# Designing a minibinder against a bacterial ArsR family regulator

The binder covers a surface formed by the target's N-terminal helices, the serine-rich loop between them, and a later helix and loop. Aromatic and aliphatic side chains lie there among charged and polar ones. The target is a bacterial ArsR family transcriptional regulator, and the binder has 70 residues and three helices.

Target sequence: MSKLIEKFREKHKNVSSSKLVDEYYDLLSRIQECKKAKEFKKMLRYCQKSISLLEPLIEQTKKEFGVFDIRSIPAIEIGSIFWAIYGDEAQLLNLKEIIEFFPELEPWKKTIEKAFLMKDLAQRIYQYVKDNEGCLQKELKKALGVNEGRLISNVVYYMELVGKLERKKMGNTYALFCKIPPY

Starting binder: MSEAEKILYKKLKEALKKLKNSDDPEAKEFADDFKEILDDDDDDDDDDDERFFFYWRMFLMIKKVLKKSK

Predicted complex (target, then binder):
């Protein structure tokens, strides 16, 4: 697939399509590349740009196909998680406003709701670990009064991934430590 | 598949047929090159989101080639 696509693109590079569709497609690729490379701040800048295109994209999709029912918007799905873990409330509020403004984005209302829960939980986990360095991950559910242990595990995973926490294996669980911020 | 995806693939096949039936040799070459990509497509690819927008780009390119060949 990709080798044939590269050959096709080079051979027909002078045939244009649509600036909007081309730009959105390029941003999808850039988001995935940054995620694989663990360049999360750069990835989020691409997510922000991709979200800024959603209004004209919805309009153009409905014009061309009569409906906007695509299954995935990676900028929302990936961006909401990482903005939540980084504690970027301003970006989450902006995303929430966009999702609530466009009826076509109804399927992502639960996504943004979950992101605010993840942001709250990440903040509470960070403070608890800061006050109790070496605490066990399995103890967080009871310590924080949270009913969803899987959500805790996911938030801890992302916090370690972005460098906010460090985990040391302790039998069937982990001891948790706050990472020293780089200066 | 979403409804937009079903509509896109139908439009794409119809546009490709028109392109292959053109008298313009460059349009026929474009059609042959793209058909090779389409026949090689695997629906189980991990990048399903990028596939929709890739084919939407291709459909728009075909439309421009068809206008040019008139």
């Amino acid at each position: 697939m990709s080798k044939l696509i590269e050959k096709f693109r080079e051979k027909h590079k002078n045939v244009s399509s649509s600036k909007l569709v081309d730009e959105y497609y390029d941003l999808l690729s850039r988001i995935q590349e940054c995620k694989k490379a663990k360049e999360f701040k750069k990835m989020l800048r691409y997510c922000q740009k991709s979200i800024s295109l959603l209004e004209p994209l919805i309009e153009q999709t409905k014009k061309e196909f009569g409906v906007f029912d695509i299954r995935s918007i990676p900028a929302i799905e990936i961006g909401s998680i990482f903005w939540a873990i980084y504690g970027d409330e301003a970006q989450l509020l902006n995303l929430k406003e966009i999702i609530e403004f466009f009826p076509e984005l109804e399927p992502w209302k639960k996504t943004i709701e979950k992101a605010f829960l993840m942001k709250d939980l990440a903040q509470r986990i960070y403070q608890y670990v800061k006050d109790n360095e070496g605490c066990l991950q399995k103890e967080l559910k009871k310590a924080l009064g949270v009913n969803e242990g899987r959500l805790i595990s996911n938030v801890v995973y992302y916090m370690e991934l972005v460098g906010k926490l460090e985990r040391k294996k302790m039998g069937n669980t982990y001891a948790l430590f706050c990472k020293i911020p780089p200066y | 598949m979403s409804e937009a995806e079903k509509i896109l693939y139908k439009k794409l096949k119809e546009a490709l047929k028109k392109l292959k039936n053109s008298d313009d040799p460059e349009a026929k070459e474009f059609a042959d090159d793209f058909k090779e990509i389409l026949d090689d497509d695997d629906d189980d690819d991990d990048d399903d989101d990028e596939r929709f927008f890739f084919y939407w780009r291709m459909f728009l390119m075909i439309k421009k080639v068809l206008k040019k060949s008139k």

All structures and binding outcomes here come from computer prediction, not measurement. Each variant is built on and compared with the parent, the best design so far. Substitutions are always in the binder.

## Along the binder's third helix

What does R57W + F59V do? Binder Arg57 forms a salt bridge with target Asp22 and rests against Tyr25, close to the like charge of Arg9. Binder Phe59 only grazes target Glu64.

Result: Computed binding goes down sharply, and the parent stays. The complex is too uncertain for new contacts to be read. Tryptophan cannot keep the salt bridge and may be too bulky here, but the substitution at 59 could also contribute.

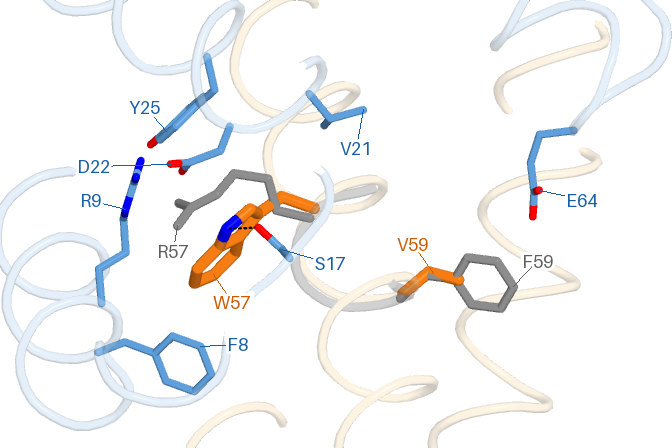
R57W + F59V near target Arg9, Asp22, Tyr25 and Glu64, with old side chains gray, new ones orange and target residues blue. The close-ups each come from a single predicted structure, whose polar contacts are dashed; the description keeps to bonds found in a majority of the models.

How does E50K + K64T compare? Binder Glu50 lies against target Tyr25, while binder Lys64 hydrogen-bonds to target Ser16 and the backbone of Ser17.

Result: This variant is a better predicted binder and becomes the parent. Lys50 keeps target Tyr25 and adds hydrogen bonds to Ser29 and Gln32. Thr64 touches target Val15 and bonds to both the side chain and backbone of Ser16. Lysine's reach and threonine's combination of methyl and hydroxyl groups may each help.

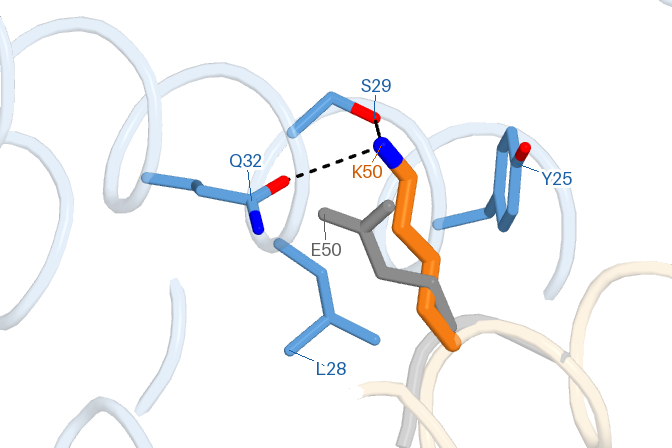
E50K with target Tyr25, Leu28, Ser29 and Gln32.

What happens with M61K + T64K? Binder Met61 and Thr64 both touch target Val15, and Thr64 also hydrogen-bonds to Ser16.

Result: The variant is predicted to bind worse and is dropped. Lys61 touches target Val15 and Ser17. Lys64 bonds to the Ser17 backbone but gives up Val15 and the hydrogen bonds to Ser16. That loss, or the added charge beside a nonpolar valine, may be responsible.

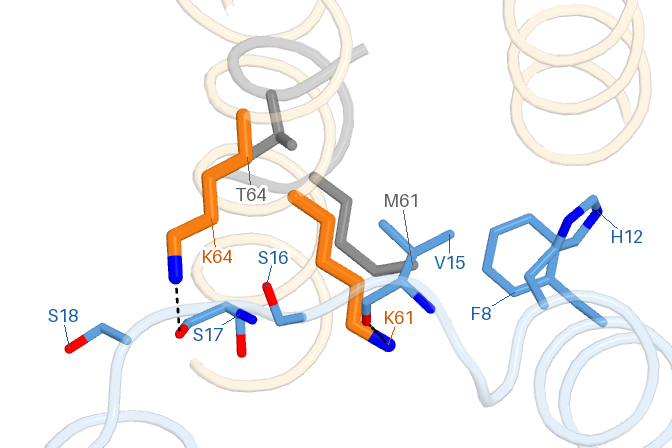
M61K + T64K near target Val15, Ser16 and Ser17.

Does D48P change anything? Binder Asp48, at the start of helix 3, forms a salt bridge with target Arg71.

Result: Computed binding holds about level, so the parent is kept. Pro48 only brushes target Arg71. The salt bridge seems dispensable, or else proline, which often suits a helix start, makes up for it.

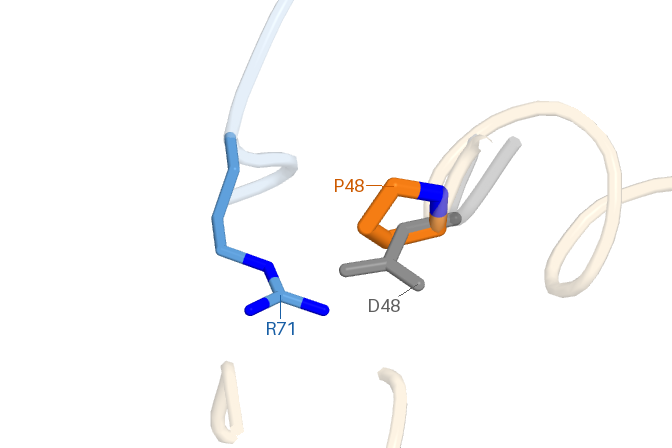
D48P beside target Arg71.

What about S2T + F53I? Binder Ser2 touches target Asp69. Binder Phe53 sits among target Tyr24, Tyr25, Leu28, Leu57 and Ile70.

Result: Predicted binding is much the same, and neither substitution is kept. Thr2 adds a contact with target Arg71, while Ile53 keeps the tyrosines and Leu28 but no longer reaches Leu57 or Ile70. This hydrophobic pocket apparently need not be filled completely.

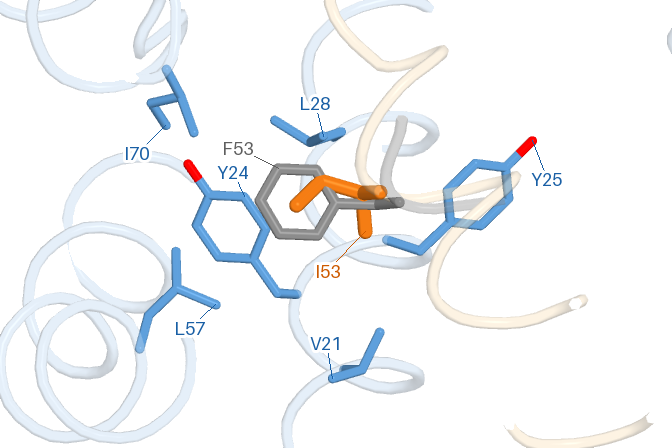
F53I among target Tyr24, Tyr25, Leu28, Leu57 and Ile70.

What is the effect of D49A? Binder Asp49, part of a long acidic run, hydrogen-bonds to target Ser72.

Result: Computed binding goes up, and Ala49 is carried forward. It loses the hydrogen bond but touches target Ser72 and Pro74. A carboxylate is costly to shield from water, so an uncharged residue probably sits more easily beside the proline. Alanine may also steady the helix.

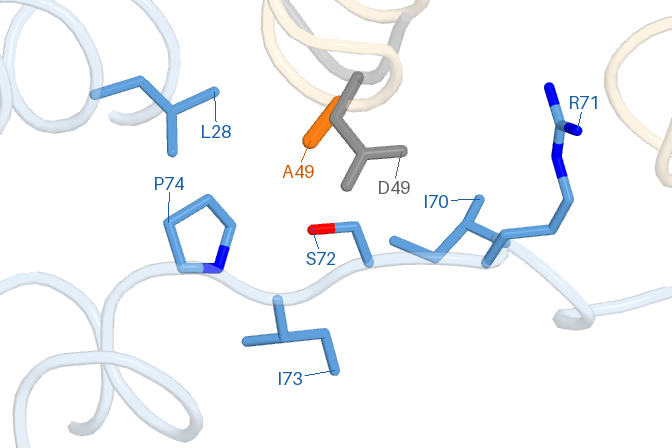
D49A near target Ser72 and Pro74.

## The second helix and neighboring contacts

How does S2E + D33E fare? Binder Ser2 touches target Asp69. Binder Asp33 lies against target Phe8, Lys11 and His12, with a salt bridge to the lysine and a hydrogen bond to the histidine.

Result: This is a poorer predicted binder, and the parent stands. Glu33 keeps both polar bonds but fits less closely against target His12, and Glu2 touches target Asp69 and Arg71. Binder Glu29 and Val65 also lose contacts. The longer side chain at 33 may disturb the fit, or Glu2 may be repelled by target Asp69.

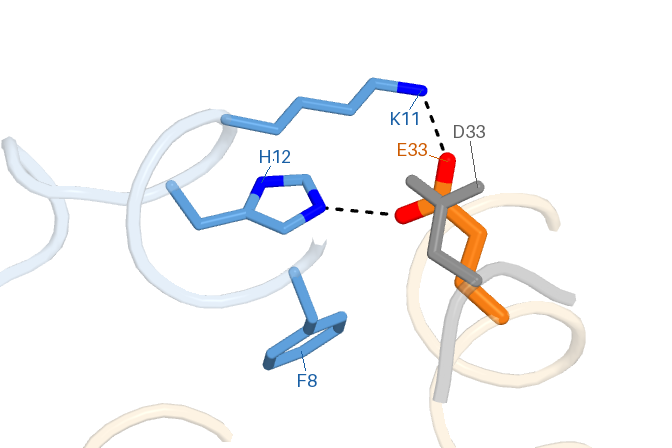
D33E with target Phe8, Lys11 and His12.

What follows from I37L + A49W? In this parent, binder Ile37 touches target Phe8, and binder Ala49 touches target Ser72 and Pro74.

Result: The variant is predicted to bind about as well as the parent and is set aside. Leu37 meets target Leu4, Ile5 and Phe8, and Trp49 spreads across target Leu28, Ile31, Gln32, Pro74 and Ile78. Binder Asp48 loses its salt bridge. There seems to be room for a large ring at 49, although the extra contact brings no net gain.

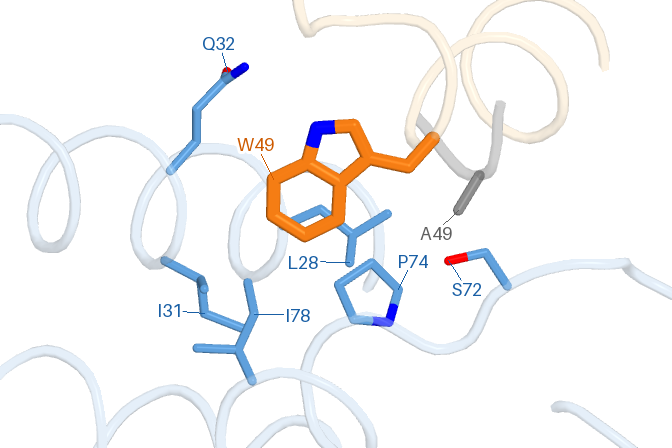
A49W among target Leu28, Ile31, Gln32, Pro74 and Ile78.

What does F34S + R57Q do? Binder Phe34 makes only marginal contact with target Phe8. Binder Arg57 touches target Asp22 and the similarly charged Arg9.

Result: The variant is predicted to bind better, and both substitutions pass to the new parent. Ser34 remains marginal, while Gln57 hydrogen-bonds to both target Arg9 and Asp22. Binder Phe54 also gains target Phe8 and Arg9, though a few other contacts lapse. A neutral amide can donate and accept hydrogen bonds without repelling arginine, a plausible explanation, but Ser34 may share the credit.

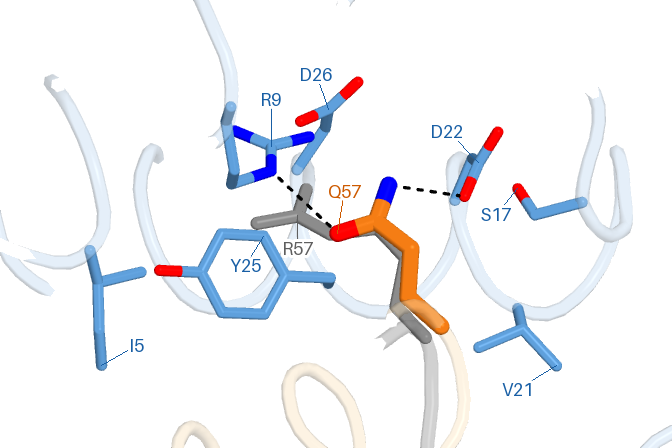
R57Q near target Arg9, Asp22 and Tyr25.

## The target's loop around Ile70 and the aromatic contacts

Does E3K make a difference? Binder Glu3 touches target Val67, and its backbone hydrogen-bonds to Asp69.

Result: Computed binding is essentially unchanged, and Glu3 stays. Lys3 loses target Val67 but keeps the backbone bond. That bond needs no particular side chain, which may be why reversing the charge is tolerated.

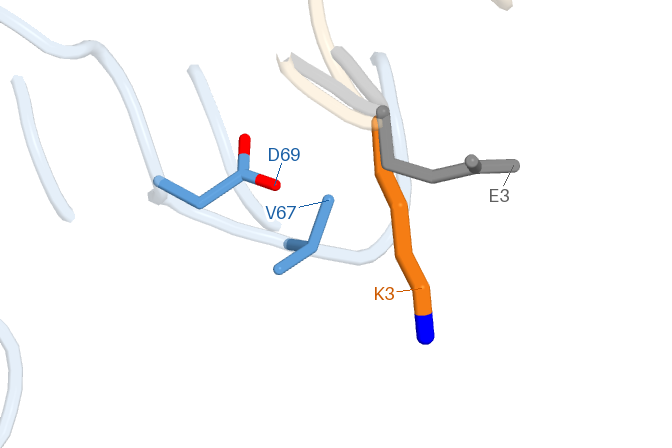
E3K beside target Val67 and Asp69.

How does D48P behave in the current parent? Binder Asp48 now has no consistent partner on the target.

Result: Again predicted binding hardly moves, and proline is not adopted. Pro48 skims target Arg71, and binder Ala49 regains target Ser72. Position 48 appears to contribute little.

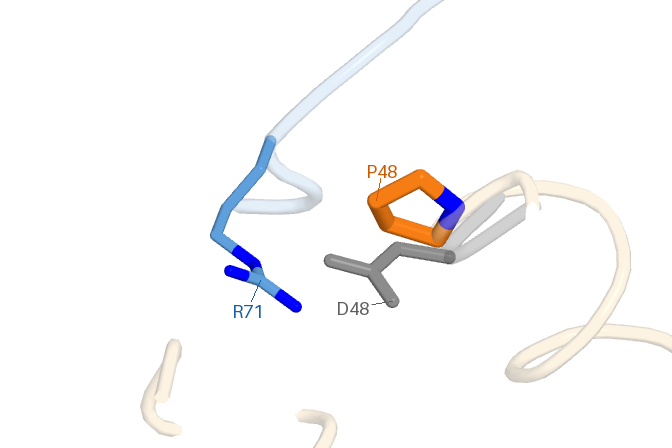
D48P next to target Arg71.

What happens with F30L + F53A? Binder Phe30 covers target Phe8, His12 and Val15. Binder Phe53 touches target Tyr24, Tyr25, Leu57 and Ile70.

Result: Computed binding stays about the same, as does the parent. Leu30 keeps target Phe8 and His12, and Ala53 keeps only the tyrosines. Small gains elsewhere, such as binder Glu29 meeting target Lys11, may compensate, but the contacts do not fully explain why losing both rings costs so little.

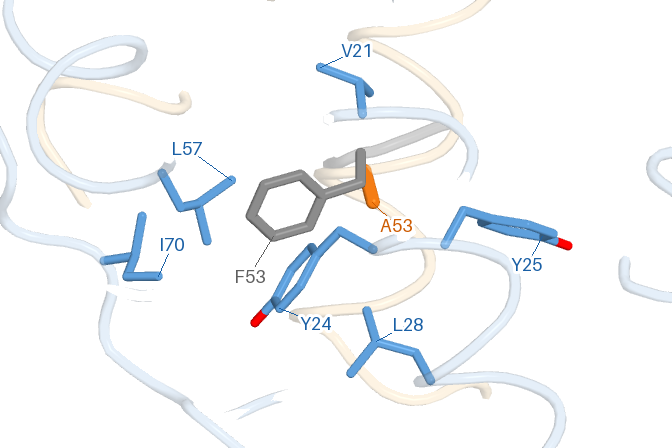
F53A with target Tyr24, Tyr25, Leu57 and Ile70.

## Around the target's His12 and Val15

How does F52L + M61K compare? Binder Phe52 rests on target Phe65 and Ile70, and binder Met61 now touches target Phe8, His12 and Val15.

Result: Computed binding goes down, so the variant is discarded. Leu52 loses target Phe65. Lys61 leaves target Phe8 and hydrogen-bonds to the backbone of His12 and Val15. Both variants containing Lys61 are poorer predicted binders, which suggests that positive charge is unwelcome here, though neither tests it alone.

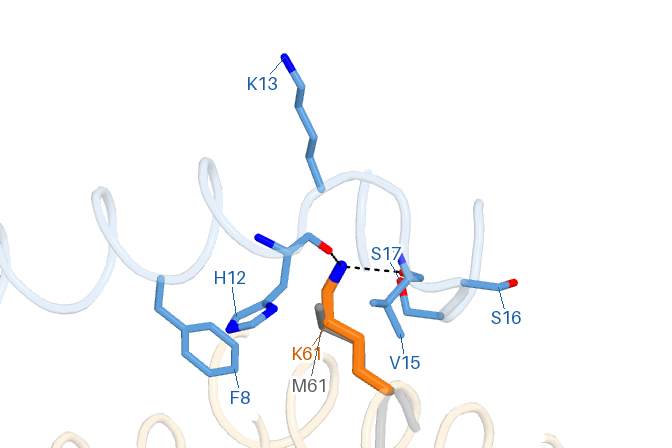
M61K near target Phe8, His12, Val15 and Ser17.

What is the effect of F30S + Q57H? Binder Phe30 lies over target Phe8, His12 and Val15, while binder Gln57 links target Arg9 and Asp22.

Result: The variant is predicted to bind far worse and is not kept. Ser30 offers only a hydrogen bond to target His12, and His57 touches target Asp22 with neither of glutamine's hydrogen bonds. Binder Asp33 also loses target Phe8 and its bond to His12. The damage could come from removing hydrophobic cover that leucine had partly preserved, from breaking the polar link, or both.

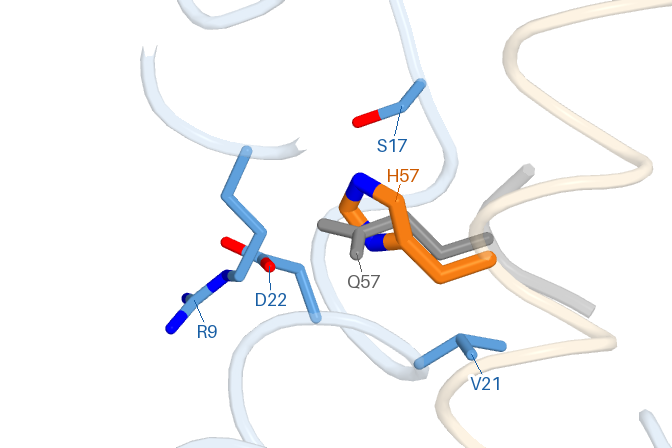
Q57H near target Arg9 and Asp22.

What does M61Q do? Binder Met61 lies against target Phe8, His12 and Val15.

Result: Predicted binding is about even with the parent, which is retained. Gln61 leaves target Phe8, keeps Val15 and hydrogen-bonds to the backbone of His12 and Val15. Lysine makes the same bonds, so its poorer showing more likely reflects its charge or the accompanying substitutions than polarity itself.

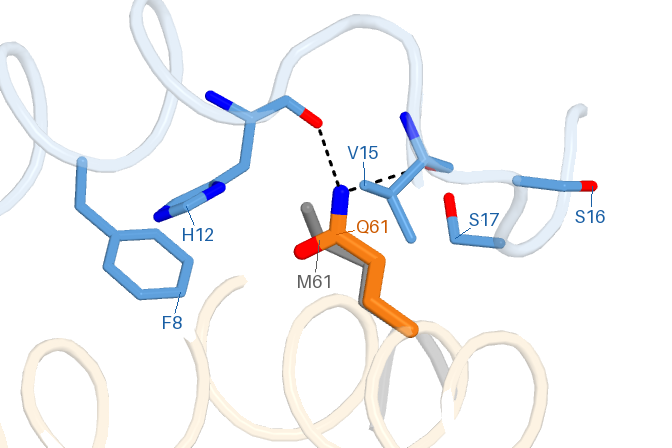
M61Q with target Phe8, His12 and Val15.

## The whole interface

The best design carries F34S + D49A + E50K + R57Q + K64T. It is a far better predicted binder than the start, and its interface is modelled with confidence.

Final binder: MSEAEKILYKKLKEALKKLKNSDDPEAKEFADDSKEILDDDDDDDDDDAKRFFFYWQMFLMIKTVLKKSK

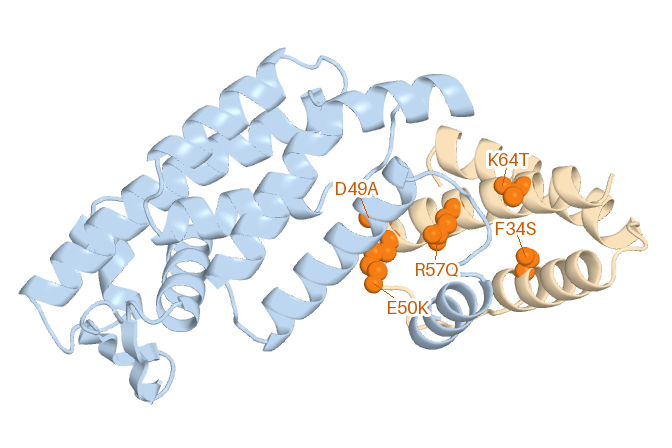
The final complex, with the target pale blue, the binder pale orange and side chains that differ from the start as orange spheres.

In the model, two hydrophobic clusters carry the interface. Binder Phe30, Ile37, Phe54, Met58 and Met61 gather around target Phe8, while binder Ala4, Ile7, Leu8, Phe52 and Trp56 surround target Phe65. Many of these, including Trp56, were never varied, so their importance is inferred from contacts.

Around these clusters, the predictions favor an uncharged residue at binder position 49 beside target Pro74, the clearest single-substitution lesson. On evidence from paired substitutions, they also favor lysine at 50 for target Ser29 and Gln32, glutamine at 57 between target Arg9 and Asp22, and threonine at 64 against target Val15 and Ser16. They support keeping binder position 30 hydrophobic, 33 as aspartate and 61 neutral, while 3, 48 and 53 accept the changes tried.

They caution against tryptophan or histidine at binder position 57, serine at 30, lysine at 61 or 64, leucine at 52 and glutamate at 2 or 33, although each appeared only alongside another substitution.